# Variants of a minibinder against a bacterial UspA domain-containing protein

Target, a bacterial UspA domain-containing protein: MSSLLVGVDNSSSSRRAVAFAARLASESGASLRIVHVIPWSPYSFSTPAENEHRSASKQMEIAAADQQIMQPALAATQEFTVTPTTTIVHGNPAETLASMAERLEGAHIIVGRTGDSKFKQVIFGSTPSKLIQISSTPVTVIP

Starting minibinder: GKLYFSKKETIDFIKKVVRPEEKKVDVEKLKKFSLDELRLASRYVLGFGKGTFNDPEEEKEHFVDMLTKKLEKLMKSGKLEDFLKALQ

The two are predicted to dock like this:
Amino acid sequence: MSSLLVGVDNSSSSRRAVAFAARLASESGASLRIVHVIPWSPYSFSTPAENEHRSASKQMEIAAADQQIMQPALAATQEFTVTPTTTIVHGNPAETLASMAERLEGAHIIVGRTGDSKFKQVIFGSTPSKLIQISSTPVTVIP
Amino acid sequence: GKLYFSKKETIDFIKKVVRPEEKKVDVEKLKKFSLDELRLASRYVLGFGKGTFNDPEEEKEHFVDMLTKKLEKLMKSGKLEDFLKALQ
Repeated sequence: MSSLLVGVDNSSSSRRAVAFAARLASESGASLRIVHVIPWSPYSFSTPAENEHRSASKQMEIAAADQQIMQPALAATQEFTVTPTTTIVHGNPAETLASMAERLEGAHIIVGRTGDSKFKQVIFGSTPSKLIQISSTPVTVIP
Repeated sequence: GKLYFSKKETIDFIKKVVRPEEKKVDVEKLKKFSLDELRLASRYVLGFGKGTFNDPEEEKEHFVDMLTKKLEKLMKSGKLEDFLKALQ
């Protein structure tokens, strides 16, 4: 049984990626997981005091991402016969998606080509760029 | 219940799971901690305690991965001792 893992942010290509993944899951019987990764690096040199002060704000970031990113993504799946699961976590987007996919049987990662960048010259976002370098599972990039 | 590890408990946690000579985390030891314990330690080490996971096993694997990466970076950059001192 395959698992579709769609990474989302607040972009139009991401919403198209969700719709594509939902249609594919509906037609194939694959499971659908919608994941938003709030950028945060475990490699940063933060002190314990900085970590302690950020803890409450990090919980508020999760609640905001649920309302602003995950709920609209879920709405994009409503026209299809699917029951997606949802996950919101802090981490590096590409590394987190790749790690989650490695733990799933038959995983296939789906992401939009660009994120919510305001730069018109961005043709290919950083998450899909990194995923094609590190993923051990298939990656589909949706324009 | 308990909301987070104290600074002392966090120091003890870190010392149990790191192998400083190798600059590695003992991942098997880390996995022996419960999800609740990993969440409690993460306040000082990561700066967050919980995501929104449907599966506690996925959440545990996520924290194991994040804690491993953070602690190994601290060791490889030579910053672990400074981090432990900041907890004292």

All structures are predicted, and the binding outcomes are computed from their interfaces rather than measured.

## The binder's helices and central loop

Trial 1 introduces p.Phe83Leu, and the modelled interface is essentially unchanged. In binder helix 5, Phe83 rests against target Thr47 and Pro48, whereas the smaller leucine reaches only Pro48. Nonpolar contact with the proline may be sufficient here. The starting design remains the parent, the best design so far and the basis for the next edit.

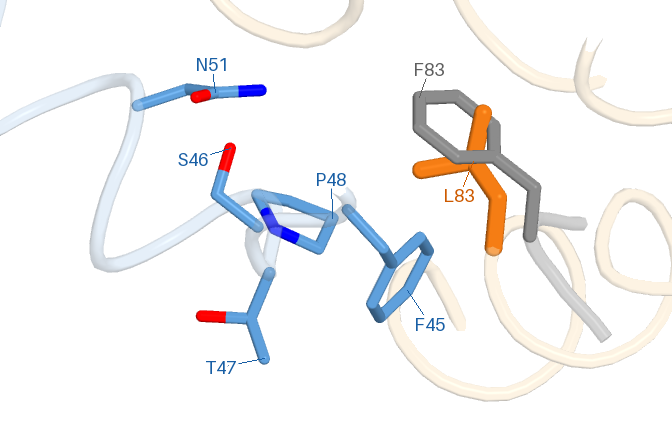
The p.Phe83Leu edit beside target Thr47 and Pro48, with the old side chain gray, the new one orange and target residues blue. Only one of the repeated predictions is pictured each time, with dashes for its possible hydrogen bonds; the text goes by what most predictions agree on, which may be fewer bonds.

With p.Gly51Ser in trial 2, the modelled interface improves greatly. Gly51, in the binder's central loop between helices 3 and 4, only grazes target Ile62 and Ile88, while serine settles against target Val89. Binder Lys50 and Phe53 also gain contact with target Gln59 and Met100, respectively. Serine allows less backbone freedom than glycine and may steady the loop along the target strand. This variant becomes the parent.

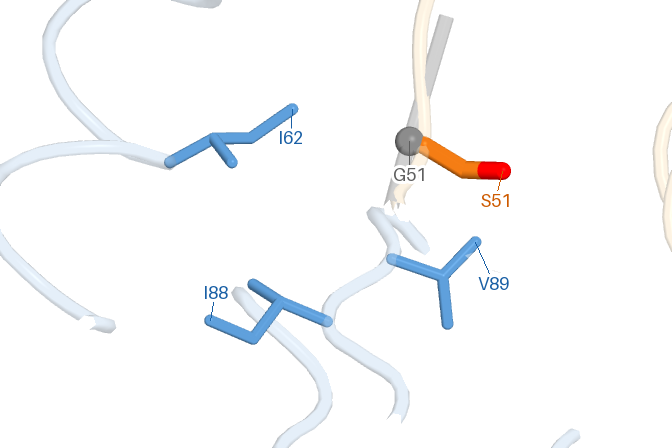
The p.Gly51Ser edit with target Ile62, Ile88 and Val89.

Trial 3, p.Arg43Gln, leaves the modelled interface much as it was. Arg43 of binder helix 3 lies against target Ser55, and glutamine forms a hydrogen bond to that same residue. Exchanging a charged side chain for a neutral amide brings no evident advantage, and the parent is retained.

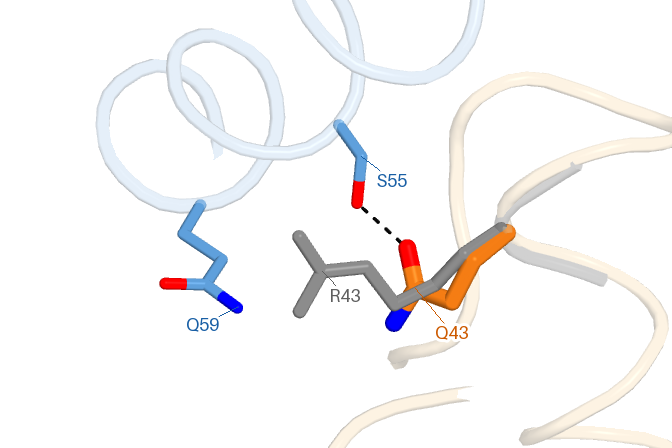
The p.Arg43Gln edit near target Ser55 and Gln59.

In trial 4, p.Lys73Tyr improves the modelled interface. Lysine at this position in binder helix 4 meets only target Tyr43, but tyrosine spans Tyr43, Ser44 and Phe45. Binder Lys69 now also reaches target Tyr43, and binder Phe83 reaches target Phe45. A broad ring probably suits this aromatic target loop better than a flexible, charged chain. The edit is carried forward.

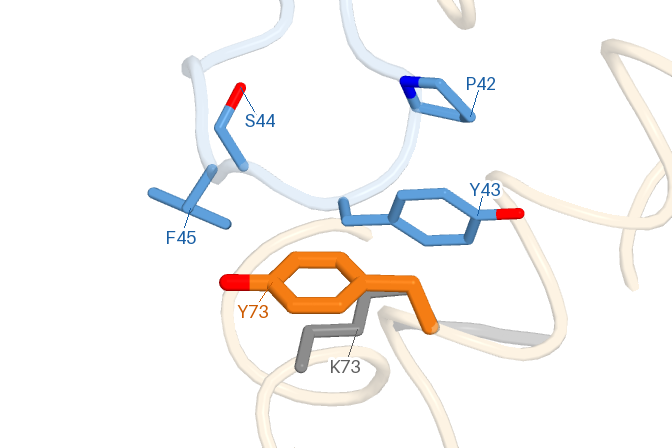
The p.Lys73Tyr edit against the target loop from Pro42 to Phe45.

Trial 5 makes p.Arg43Asn, and the modelled interface holds steady. In the current parent, binder Arg43 hydrogen-bonds to target Ser55. Asparagine preserves that bond and sits against the serine, while binder Gly47 gains a backbone-to-backbone hydrogen bond to it. Arginine's length and charge appear dispensable, but the edit is not kept.

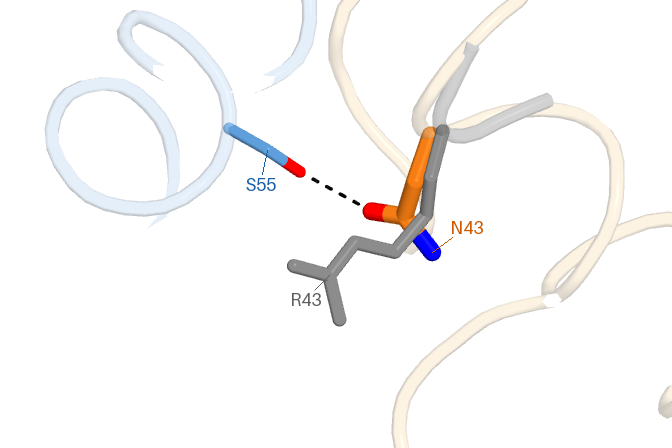
The p.Arg43Asn edit next to target Ser55.

## Around target Trp40, Pro48 and the Thr87–His90 strand

After p.Phe48Arg in trial 6, the modelled interface deteriorates. Phe48 in the binder's central loop nestles among target Trp40, Lys58 and His90, whereas arginine merely brushes Ser55 and Lys58. Binder Leu46 loses its backbone hydrogen bond to target Trp40, and binder Arg43 trades its bond to target Ser55 for a salt bridge with Glu52. The site seems to prefer a nonpolar ring to a charged group. The parent stands.

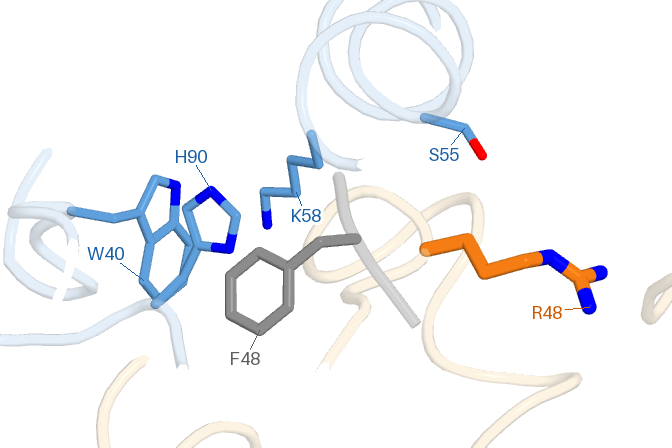
The p.Phe48Arg edit among target Trp40, Ser55, Lys58 and His90.

Trial 7 combines p.His62Ile + p.Phe83Leu, and the modelled interface deteriorates sharply. His62 in binder helix 4 contacts target Val89 and hydrogen-bonds to the backbone of target His90. Isoleucine has no polar group for that bond and scarcely reaches the target. Binder Leu83 keeps target Pro48 but loses Phe45. Because p.Phe83Leu alone is tolerated, albeit in an earlier parent, the histidine edit is the likelier cause. Neither is retained.

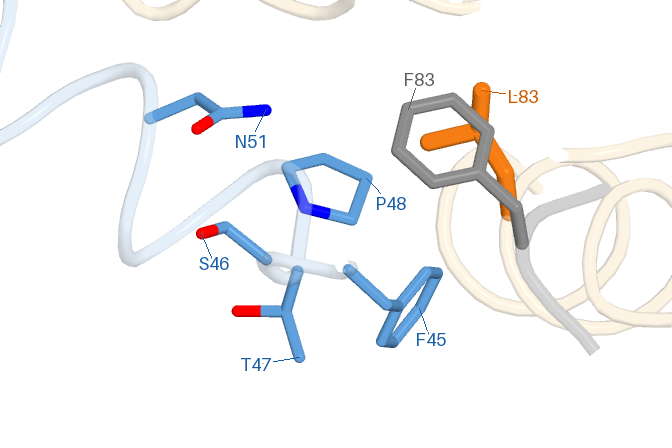
The p.Phe83Leu edit with target Phe45, Thr47 and Pro48.

Under p.Leu46Tyr + p.His62Ile in trial 8, the modelled interface again deteriorates severely. Tyrosine in binder helix 3 still touches target Trp40 but lacks the backbone hydrogen bond that Leu46 makes to it. Binder Ile62 gives up target Val89 and His90, and binder Phe48 loses target Trp40 and Lys58. The larger tyrosine may disturb the adjacent loop, although its effect cannot be separated from that of Ile62. Both edits are dropped.

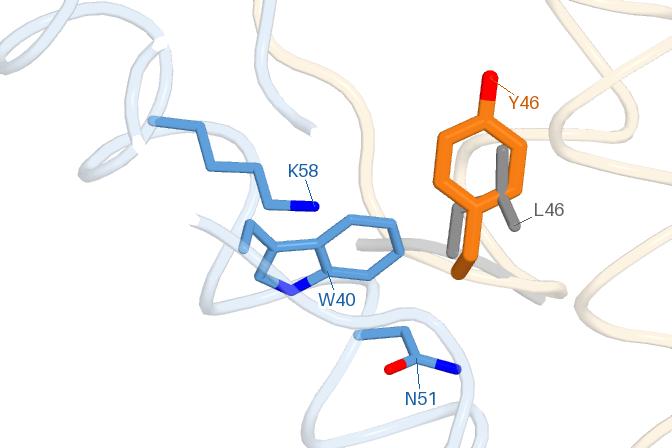
The p.Leu46Tyr edit beside target Trp40, Asn51 and Lys58.

Trial 9 pairs p.Tyr44Asn + p.Phe53His, and the modelled interface deteriorates markedly. Tyr44 of binder helix 3 lies on target Pro48 and Glu52, with a backbone hydrogen bond to Asn51. Asparagine instead bonds to the backbone of target Tyr43, suggesting a shifted pose. In the binder loop, Phe53 covers target Thr87, Val89 and Met100, but the more polar histidine finds no stable contact. Either edit could be responsible, and the parent is kept.

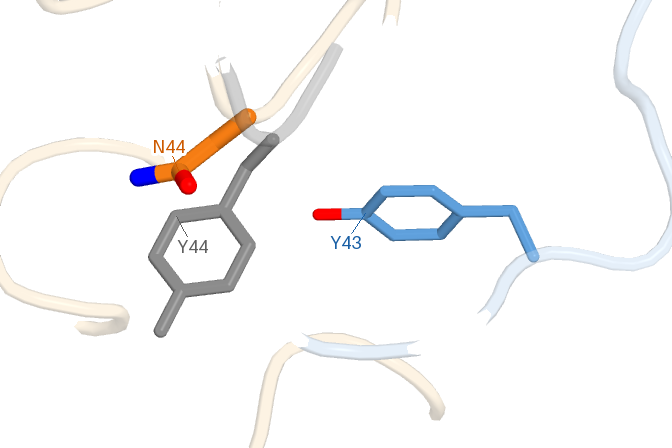
The p.Tyr44Asn edit near target Tyr43, with the old binder superimposed on the new pose.

With p.Phe48Glu + p.Phe83Ile in trial 10, the modelled interface deteriorates steeply. Binder Glu48 forms a salt bridge with target Lys58 but abandons Trp40 and His90, and the hydrogen bonds from binder Leu46 and His62 to those residues disappear. Binder Ile83 preserves contact with target Phe45 and Pro48. Together with trial 6, this suggests that even a complementary charge cannot replace the ring at position 48. The pair is set aside.

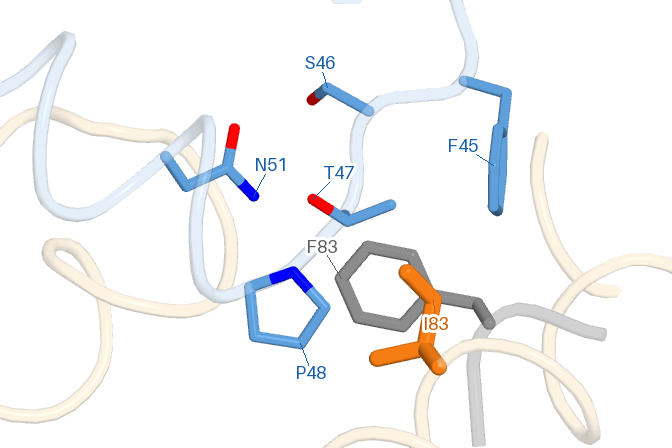
The p.Phe83Ile edit with target Phe45, Thr47 and Pro48.

Trial 11 introduces p.Gly47Thr, and the modelled interface deteriorates greatly. Gly47, just after binder helix 3, makes only glancing contact with target Asn51, Arg54, Ser55 and Lys58. Threonine hydrogen-bonds to target Trp40 and presses against Asn51 and Lys58, while binder Arg43 loses its bond to target Ser55. These contacts do not explain so large a decline; the loop may need glycine's small size or backbone freedom. Glycine stays.

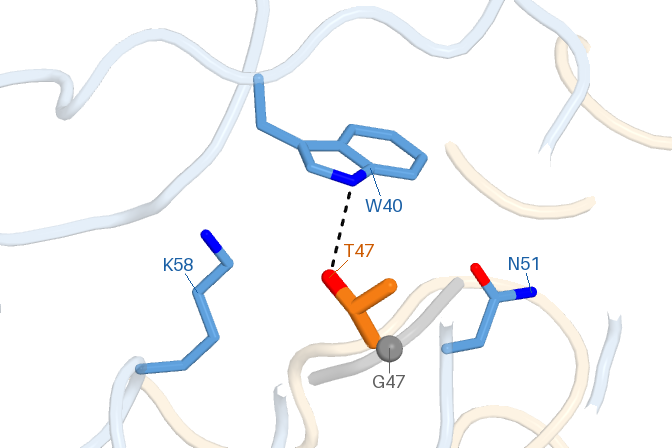
The p.Gly47Thr edit among target Trp40, Asn51 and Lys58.

## The target's helical face and adjoining loop

In trial 12, p.Ala86Glu makes no appreciable difference to the modelled interface. Alanine in binder helix 5 touches target Pro48, and glutamate extends to Thr47 as well. Its carboxylate forms no salt bridge with the target and may remain largely solvated. The edit is not adopted.

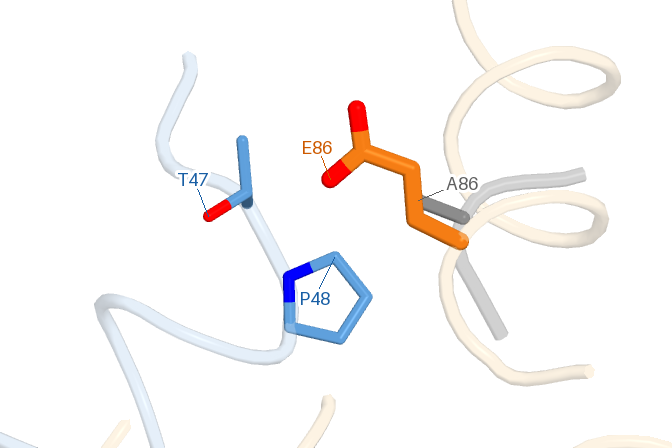
The p.Ala86Glu edit beside target Thr47 and Pro48.

Following p.Lys50Tyr in trial 13, the modelled interface stays about level. Lys50 in the binder loop leans on target Gln59, and tyrosine adds contact with Ile62. Extra coverage of this helix apparently contributes little, so the parent is unchanged.

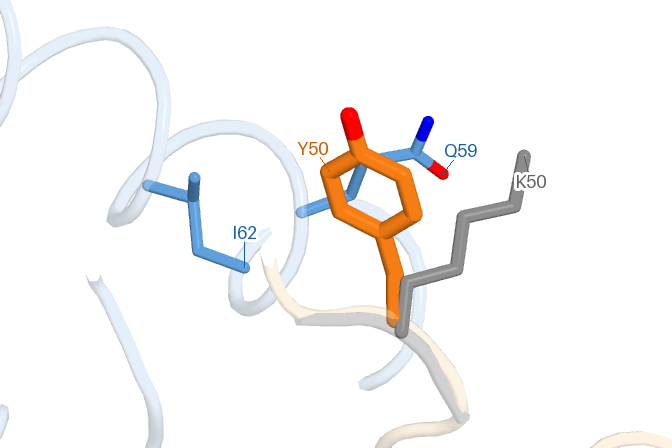
The p.Lys50Tyr edit near target Gln59 and Ile62.

Trial 14 applies p.Arg43Val + p.Tyr44Leu to binder helix 3, and the modelled interface improves. Valine forfeits arginine's hydrogen bond to target Ser55 and hardly meets the target. Leucine loses tyrosine's contact with target Pro48 but retains Glu52 and the backbone hydrogen bond to Asn51. Binder Tyr4 now rests on target Glu52, and binder Phe83 regains target Thr47. Smaller side chains may let these neighbours approach, although neither edit can be credited alone. Both enter the parent.

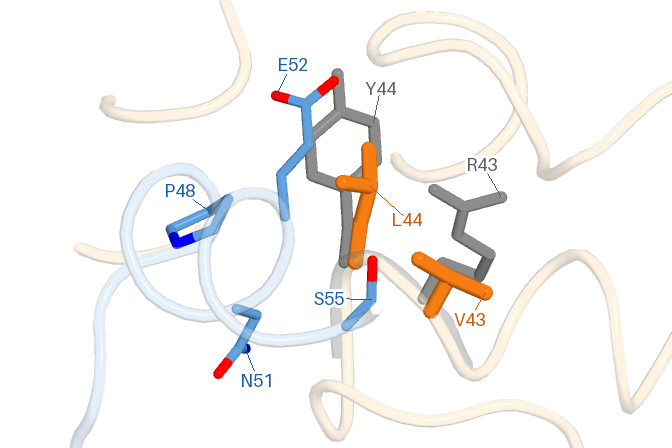
The p.Arg43Val + p.Tyr44Leu edits with target Pro48, Asn51, Glu52 and Ser55.

With p.His62Ile + p.Lys70His in trial 15, the modelled interface deteriorates sharply. Binder Ile62 loses the bond to target His90 and only skims Val89. Further along binder helix 4, Lys70 contacts target Trp40 and Pro42 and hydrogen-bonds to the backbones of Pro42 and Ser44; the shorter histidine keeps only Pro42. Every variant carrying p.His62Ile fares far worse, which implicates that edit without isolating it. The parent is retained.

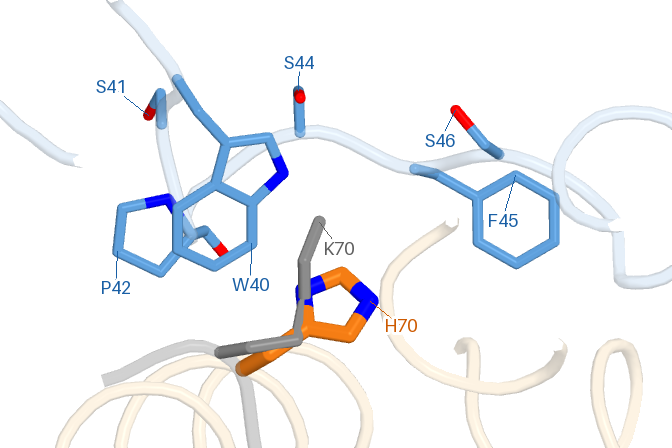
The p.Lys70His edit beside target Trp40, Pro42 and Ser44.

Trial 16, p.Leu44Ser, leaves the modelled interface about the same. Serine preserves leucine's contacts with target Asn51 and Glu52 and adds a hydrogen bond to Glu52, while binder Tyr4 loses its own bond to that residue. These changes may offset each other, and binder position 44 seems not to require a large hydrophobic group. Leucine is kept.

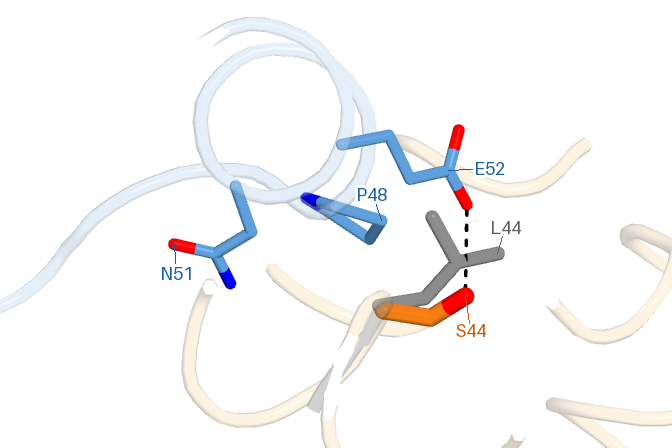
The p.Leu44Ser edit near target Pro48, Asn51 and Glu52.

## The whole interface

The best design overall comes from trial 14 and carries p.Arg43Val + p.Tyr44Leu + p.Gly51Ser + p.Lys73Tyr. Its modelled interface improves greatly on the start and is predicted with confidence.

Final minibinder: GKLYFSKKETIDFIKKVVRPEEKKVDVEKLKKFSLDELRLASVLVLGFGKSTFNDPEEEKEHFVDMLTKKLEYLMKSGKLEDFLKALQ

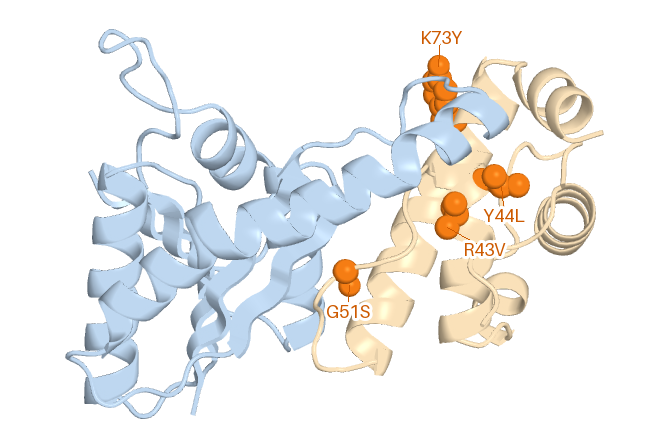
The final complex, with the target pale blue, the binder pale orange and side chains that differ from the start as orange spheres.

Against this target, the predictions favor a binder loop that lies along the Thr87–His90 strand. Binder Ser51 meets target Val89, binder Thr52 pairs with the backbone of target Ile88, and binder Phe53 covers the largely nonpolar patch around target Val89 and Met100. Nearby, binder His62 supplies a polar ring that bonds to the backbone of target His90. Aromatic side chains are favored at binder position 48, beside target Trp40 and His90, and at position 73, across target Tyr43 to Phe45.

Valine and leucine are favored as a pair at binder positions 43 and 44, although both sites also accept polar residues, and positions 50, 83 and 86 tolerate the single edits tried. The predictions disfavor charge at binder position 48, threonine in place of Gly47, and the combinations that remove His62 or Phe53. An added hydrogen bond or salt bridge is not expected to strengthen binding if it comes at the expense of these core features.